# Reshaping a minibinder against a DUF4326 protein

The target, a bacterial DUF4326 domain-containing protein: MTPHRVQLSRKKGWRMPPNTISVARPGRWGNPFSVLPDVAPGTPVGRYVAMPTVEEAVAAYRRWLHDDPDGRQRAQEAQSILRGHHLACWCRLDGPCHAQVLLDLVNR

The starting binder, a helical miniprotein of 73 residues: MSKYERRLRKAIEAFKNGEGDFDELMSQFIMTVELGKKTGSVSLDVLRELFEKAIKAFPYEEFEKEVKKILYQ

Predicted complex (target, then binder):
Amino acid sequence: MTPHRVQLSRKKGWRMPPNTISVARPGRWGNPFSVLPDVAPGTPVGRYVAMPTVEEAVAAYRRWLHDDPDGRQRAQEAQSILRGHHLACWCRLDGPCHAQVLLDLVNR
Amino acid sequence: MSKYERRLRKAIEAFKNGEGDFDELMSQFIMTVELGKKTGSVSLDVLRELFEKAIKAFPYEEFEKEVKKILYQ
């Protein structure tokens, strides 16, 4: 069984698959780099940093997990907690998501 | 009505109708709280009203927990 992305759903009857952890905002595994309409890129908004596109938000998250001391601590925690689990988020499966960054990080 | 409130109300209604996604709703909440409330353009009473409308439409434990810290602290 290979860990993969799961798309969260609000449809009646939908259930979280077994062996699956949510990485969506506002939980601890959420991407702190977020698209916030009409906010200049790089602007801190609460605990989030505004990004112009999802692609750039995911790229920033990847760099943060590798380069930033807080990001490295989060990456270490992810390898302990998330390895071997499917990772769920609201993002479409055919589009970019920080969940894939986490999958790649923890299952290598 | 401020742009933050208008946009958040629209996102809540879209979400209630199955047309929006939760990630968009979460972004609008973040902006309304951090930019609208803090600049005085959206009142705390309005934010609490909108939060209650959103959780009624979609009870999501992590969302409720985190937003309550902001609105009721």

The site is mostly loops. It offers charged groups (target R10, R25 and D38), aromatic rings (Y48 and W90) and a nonpolar patch (L36, V39 and V45). The starting binder meets it mainly with helix 2. Every structure and binding effect here is a model's prediction, plausible perhaps, but unmeasured.

## 1. Position 15

Q: What does F to Y at position 15 do?

A: Computed binding hardly moves. This helix 1 ring still rests against target R10, although the backbone hydrogen bond to that arginine disappears. The starting design remains the running best.

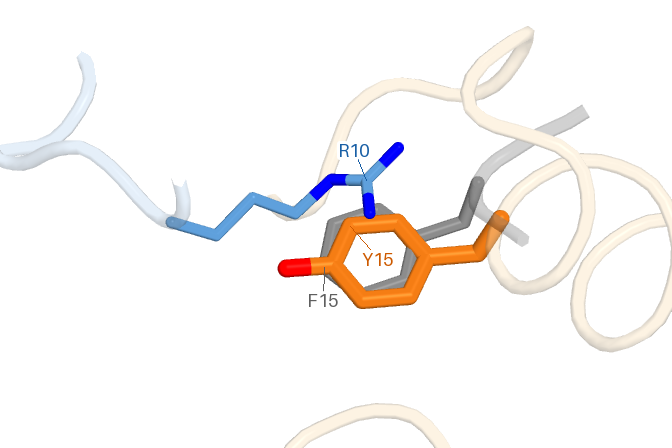
F to Y at position 15 near target R10, with the old side chain gray, the new one orange and the target blue. Here and below, any dashes link polar atoms that lie close in one sampled model; the text counts only contacts that most of the models share.

## 2. Position 22

Q: How about F to H at position 22, in helix 2?

A: Computed binding goes up, making this the running best. Both rings lie against target W90. A smaller, more polar ring may suit that spot, but the unchanged contact leaves the gain unexplained.

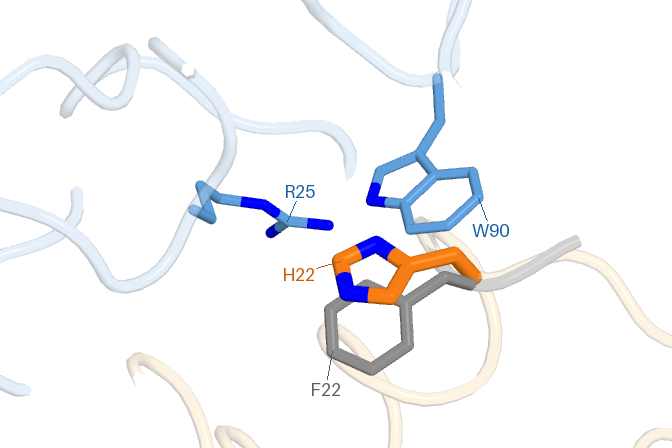
F to H at position 22, with target R25 and W90.

## 3. Position 30

Q: What follows from I to L at position 30?

A: Computed binding drops sharply, so I30 stays. Leucine still meets target Y48, but binder S27 loses its hydrogen bond to the target V35 backbone, and binder M31 leaves target V39. Moving the side chain's branch point may unsettle helix 2.

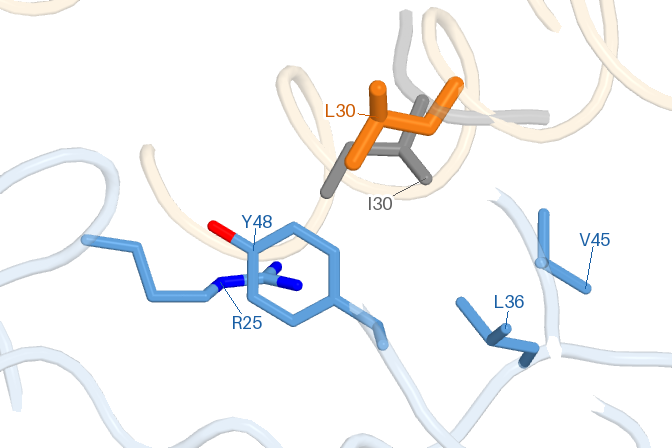
I to L at position 30, with target R25, L36, V45 and Y48.

## 4. Positions 23, 27 and 66

Q: Suppose we combine D to E at position 23, S to G at 27 and E to Q at 66?

A: Computed binding falls a long way, and the candidate is dropped. E23 keeps the salt bridge to target R25 but loses the backbone hydrogen bond. Glycine gives up serine's hydrogen bonds to target R25 and V35, and generally weakens helices. Q66 stays against target P26. No mutation can be blamed alone.

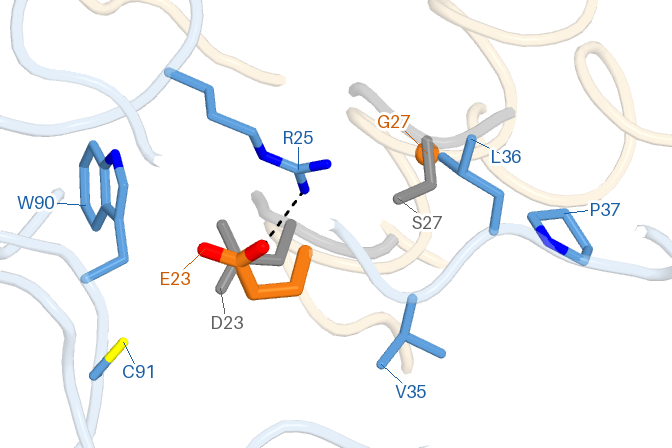
S to G at position 27 and D to E at 23, with target R25, V35 and W90.

## 5. Position 30

Q: And I to V at position 30?

A: Down goes computed binding, though less than with leucine, and isoleucine stays. Valine also touches target Y48. It branches like isoleucine but is a carbon shorter, so both size and shape probably matter.

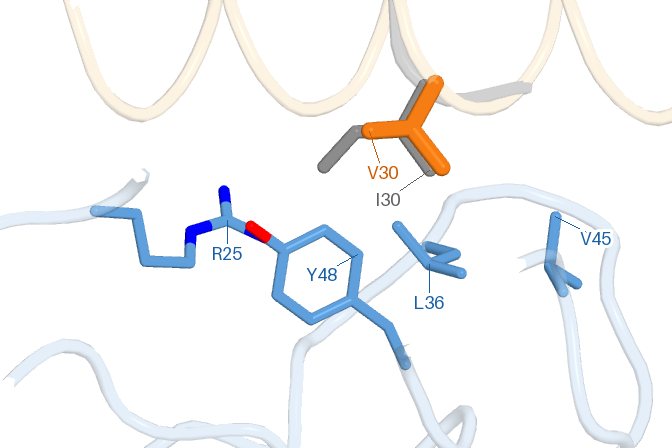
I to V at position 30, with target R25, L36, V45 and Y48.

## 6. Position 57

Q: What happens with A to K at position 57, in helix 3?

A: Computed binding goes down, so alanine is kept. It only grazes target R10, and lysine finds no lasting partner. Repulsion from the arginine is possible, but the contacts do not settle it.

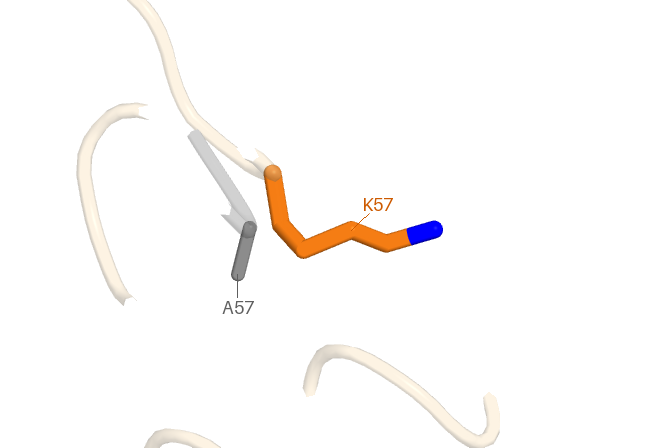
A to K at position 57, with no target residue near enough to draw.

## 7. Positions 4, 11 and 23

Q: What about Y to F at position 4, A to L at 11 and D to E at 23?

A: Computed binding rises sharply, giving a new running best in a shifted pose. E23 trades its salt bridge for a place among target A24, R25, W90, C91 and H98, hydrogen bonding to the R25 and W90 backbones. Binder E24 takes over the R25 salt bridge and hydrogen bonds to target S34 and V35.

F4 and L11, in helix 1, make no lasting target contact but might alter the binder's own packing. The credit cannot be divided.

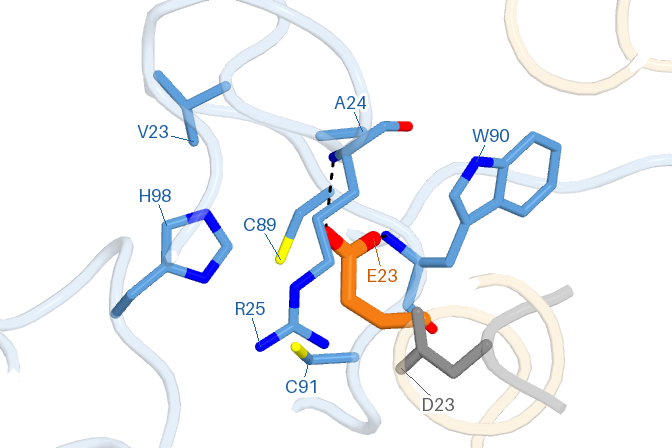
D to E at position 23, with target A24, R25, W90, C91 and H98.

## 8. Positions 21, 31 and 34

Q: How does D to N at position 21 fare with M to L at 31 and E to A at 34?

A: The candidate is discarded after a steep fall in computed binding. N21 loosens from target C91, L31 no longer reaches target S34, and A34 lets go of target G46. Binder E23 also loses its hydrogen bond to target W90. Any of these losses could contribute.

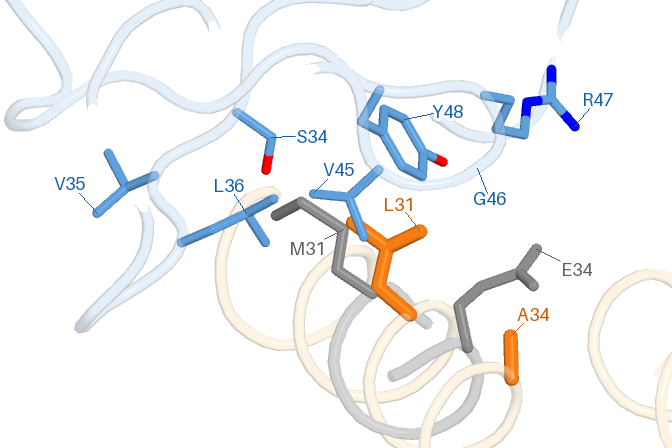
M to L at position 31 and E to A at 34, with target S34, V45, G46 and Y48.

## 9. Position 23

Q: What does E to R at position 23 bring?

A: Computed binding plunges, and the model cannot place the binder reliably. A long, positive side chain presumably fits badly where glutamate accepts backbone hydrogen bonds beside positive target R25. E23 stays.

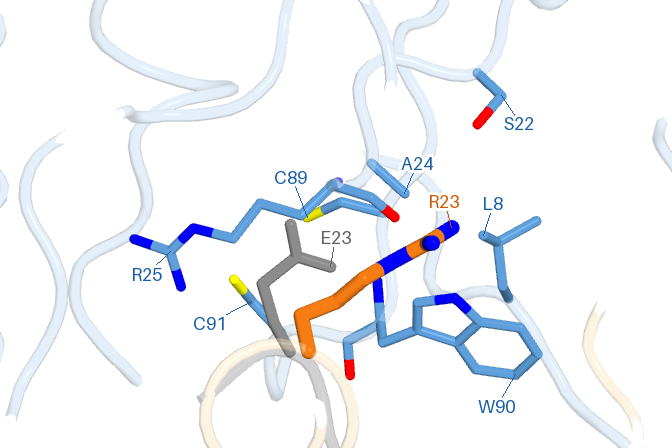
E to R at position 23, laid onto the earlier pose, with target R25, W90 and C91.

## 10. Positions 7, 23 and 24

Q: Now take R to N at position 7, E to M at 23 and E to W at 24. What results?

A: Computed binding goes far down, with no trustworthy pose, and nothing is kept. The mutations remove the charges behind binder R7's salt bridge to target D38 and E24's to target R25, along with E23's hydrogen-bonding carboxylate. Their separate costs are unknown.

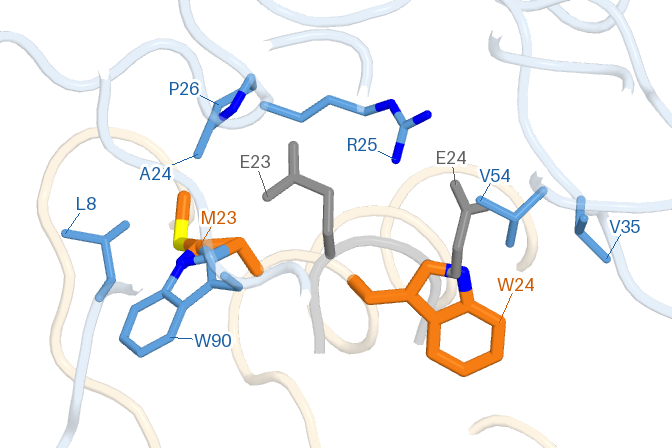
E to M at position 23 and E to W at 24, with target R25, V35 and W90.

## 11. Position 3

Q: What comes of K to R at position 3, in helix 1?

A: Computed binding holds about level, so lysine stays. Arginine forms a salt bridge with target D38, which lysine only brushes. Binder R7 already pairs with that aspartate, so another partner may add little.

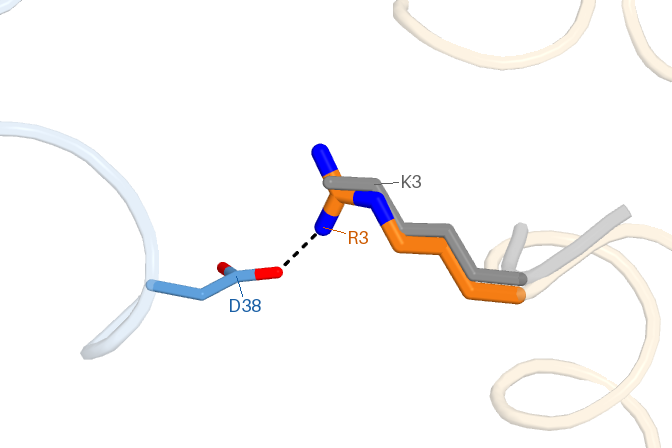
K to R at position 3, with target D38.

## 12. Positions 24 and 60

Q: Where do E to P at position 24 and Y to W at 60 lead?

A: To much lower computed binding and an uncertain pose, so neither is kept. Proline cannot reproduce E24's polar bonds and may distort helix 2. Tryptophan lacks the hydroxyl with which Y60 probably bonds to the target R25 backbone. Either could be responsible.

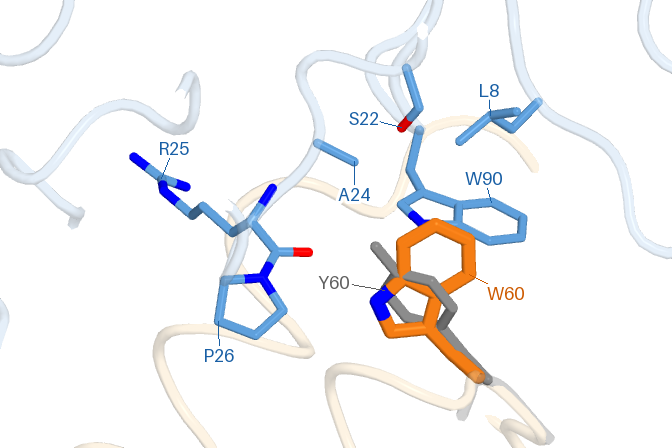
Y to W at position 60, laid onto the earlier pose, with target R25, P26 and W90.

## 13. Positions 31 and 58

Q: What if M to L at position 31 comes with F to Y at 58?

A: Computed binding goes down heavily, leaving the running best unchanged. Y58 adds a hydrogen bond to target W90, but the pose shifts. L31 exchanges target S34 and Y48 for P37 and V39, and binder R7 loses target D38. Both candidates carrying L31 fare badly, which suggests a preference for flexible methionine, though neither isolates it.

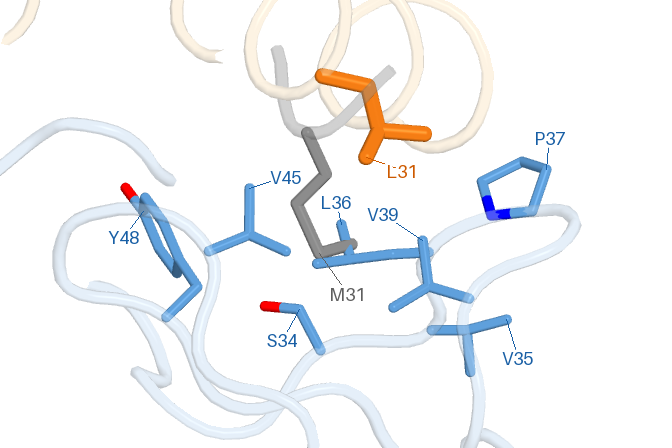
M to L at position 31, with target S34, P37, V39 and Y48.

## 14. Positions 20 and 23

Q: What is the effect of G to A at position 20 with E to D at 23?

A: Computed binding climbs, and this becomes the running best. D23 touches fewer target residues than glutamate, but forms a salt bridge with R25 and still hydrogen bonds to its backbone. A20 just reaches target R92, and binder E19 gains a backbone hydrogen bond to that arginine. Alanine may stiffen this loop, though the two mutations' effects are not separated.

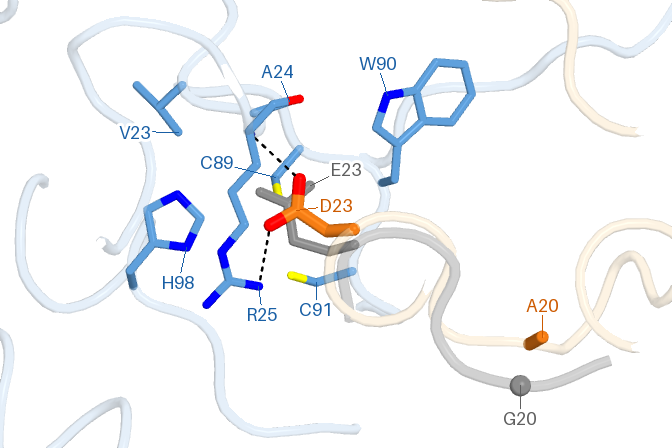
E to D at position 23 and G to A at 20, with target R25, C89 and C91.

## 15. Positions 58, 60 and 61

Q: Consider F to M at position 58, Y to D at 60 and E to K at 61. What changes?

A: Computed binding declines, and all three are set aside. Loop residues F58 and Y60 both lean on target W90, and neither replacement does. Position 61 has no steady partner either way, so the missing rings are the likelier cause.

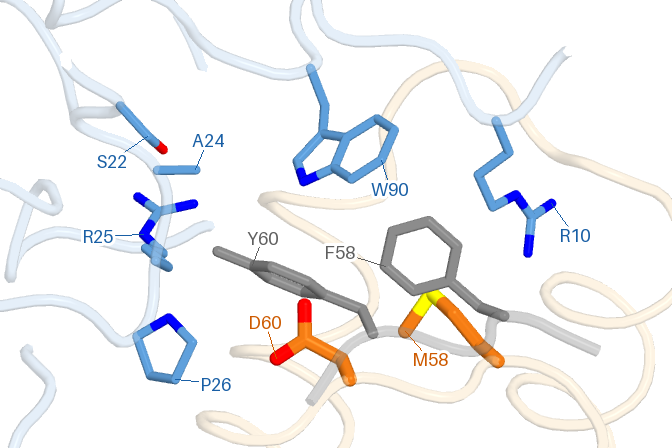
Y to D at position 60 and F to M at 58, with target R10, P26 and W90.

## 16. Position 21

Q: And D to E at position 21?

A: Computed binding goes down, so aspartate remains. The longer side chain loosens from target C91, while binder E19 loses its bond to target R92. With charge unchanged, the fit of this loop seems to be what matters.

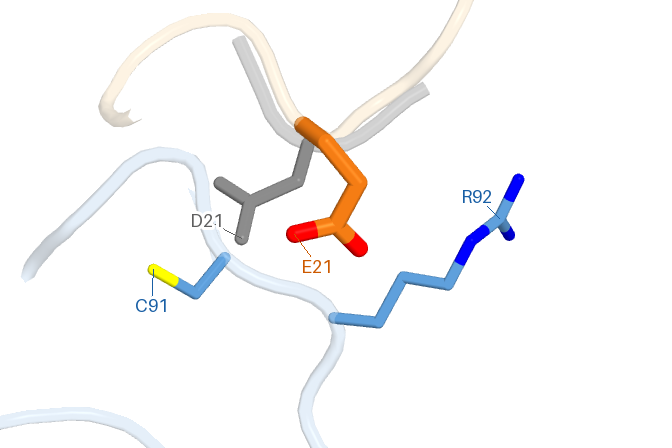
D to E at position 21, with target C91 and R92.

## 17. Positions 59 and 63

Q: What do P to A at position 59 and F to L at 63 do?

A: They lower computed binding and are not kept. Alanine loses proline's contact with target R10 and may relax the loop. Position 63, in helix 4, only skims target P26 either way, so any effect there may be internal.

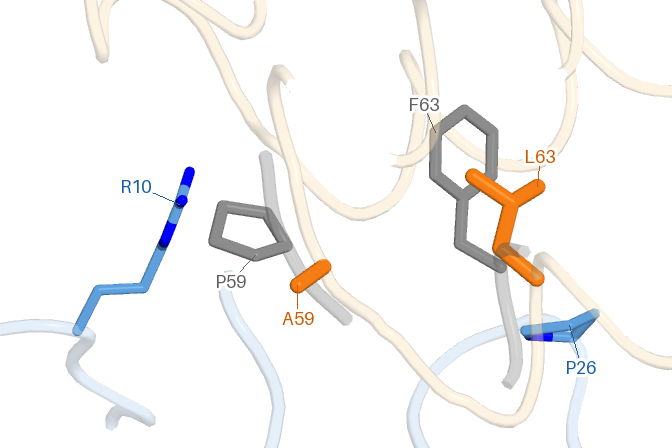
P to A at position 59 and F to L at 63, with target R10 and P26.

## 18. Positions 21 and 57

Q: How does D to N at position 21 combine with A to S at 57?

A: Computed binding sinks a long way, and the running best stands. N21 leaves target C91, and position 57 loses its backbone hydrogen bond to target R10. Binder D23's hydrogen bond to the target R25 backbone also goes. Both positions have shown sensitivity on their own, so both may contribute.

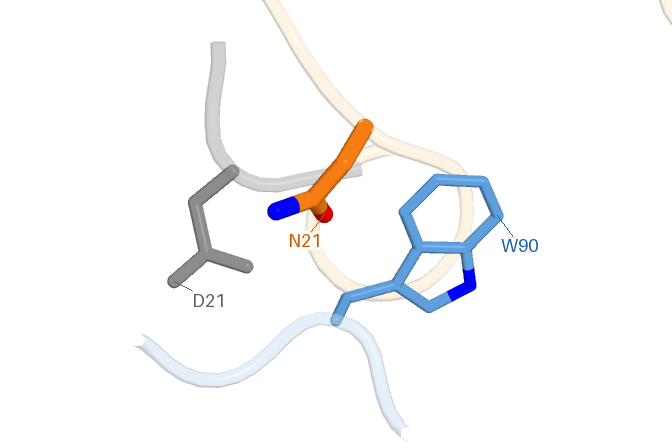
D to N at position 21, with the old binder laid onto the new pose and target W90 drawn.

## What this target wants

The best design overall is candidate 14: MSKFERRLRKLIEAFKNGEADHDELMSQFIMTVELGKKTGSVSLDVLRELFEKAIKAFPYEEFEKEVKKILYQ

It carries Y to F at position 4, A to L at 11, G to A at 20 and F to H at 22, with position 23 back at aspartate. Its computed binding is far above the start's, and its interface is confidently predicted.

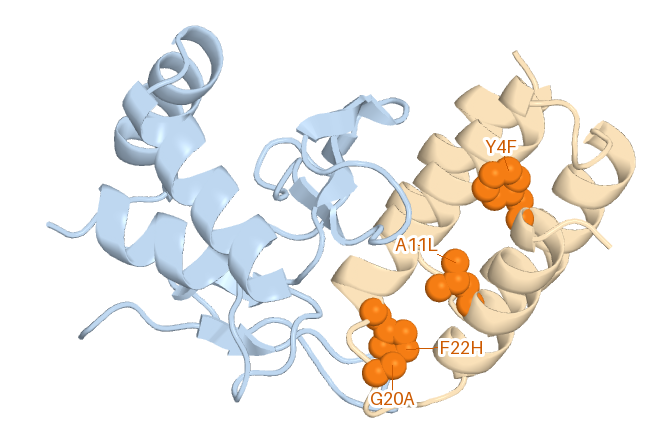
The final complex, target pale blue and binder pale orange, with side chains that differ from the start as orange spheres.

The predictions favor acidic binder residues at 23 and 24 around target R25, and a short aspartate at 21 against target C91. Histidine at 22 and aromatic rings at 58 and 60 suit target W90. Isoleucine at 30, and probably methionine at 31, fit against target Y48. At the edges, binder K3 and R7 pair with target D38, while A57 and P59 meet target R10.

The predictions argue against arginine at 23, lysine at 57, and even conservative swaps at 21 or 30. Less certainly, they discourage stripping the polar side chains from 24 or 27. An added salt bridge or hydrogen bond does not by itself raise computed binding.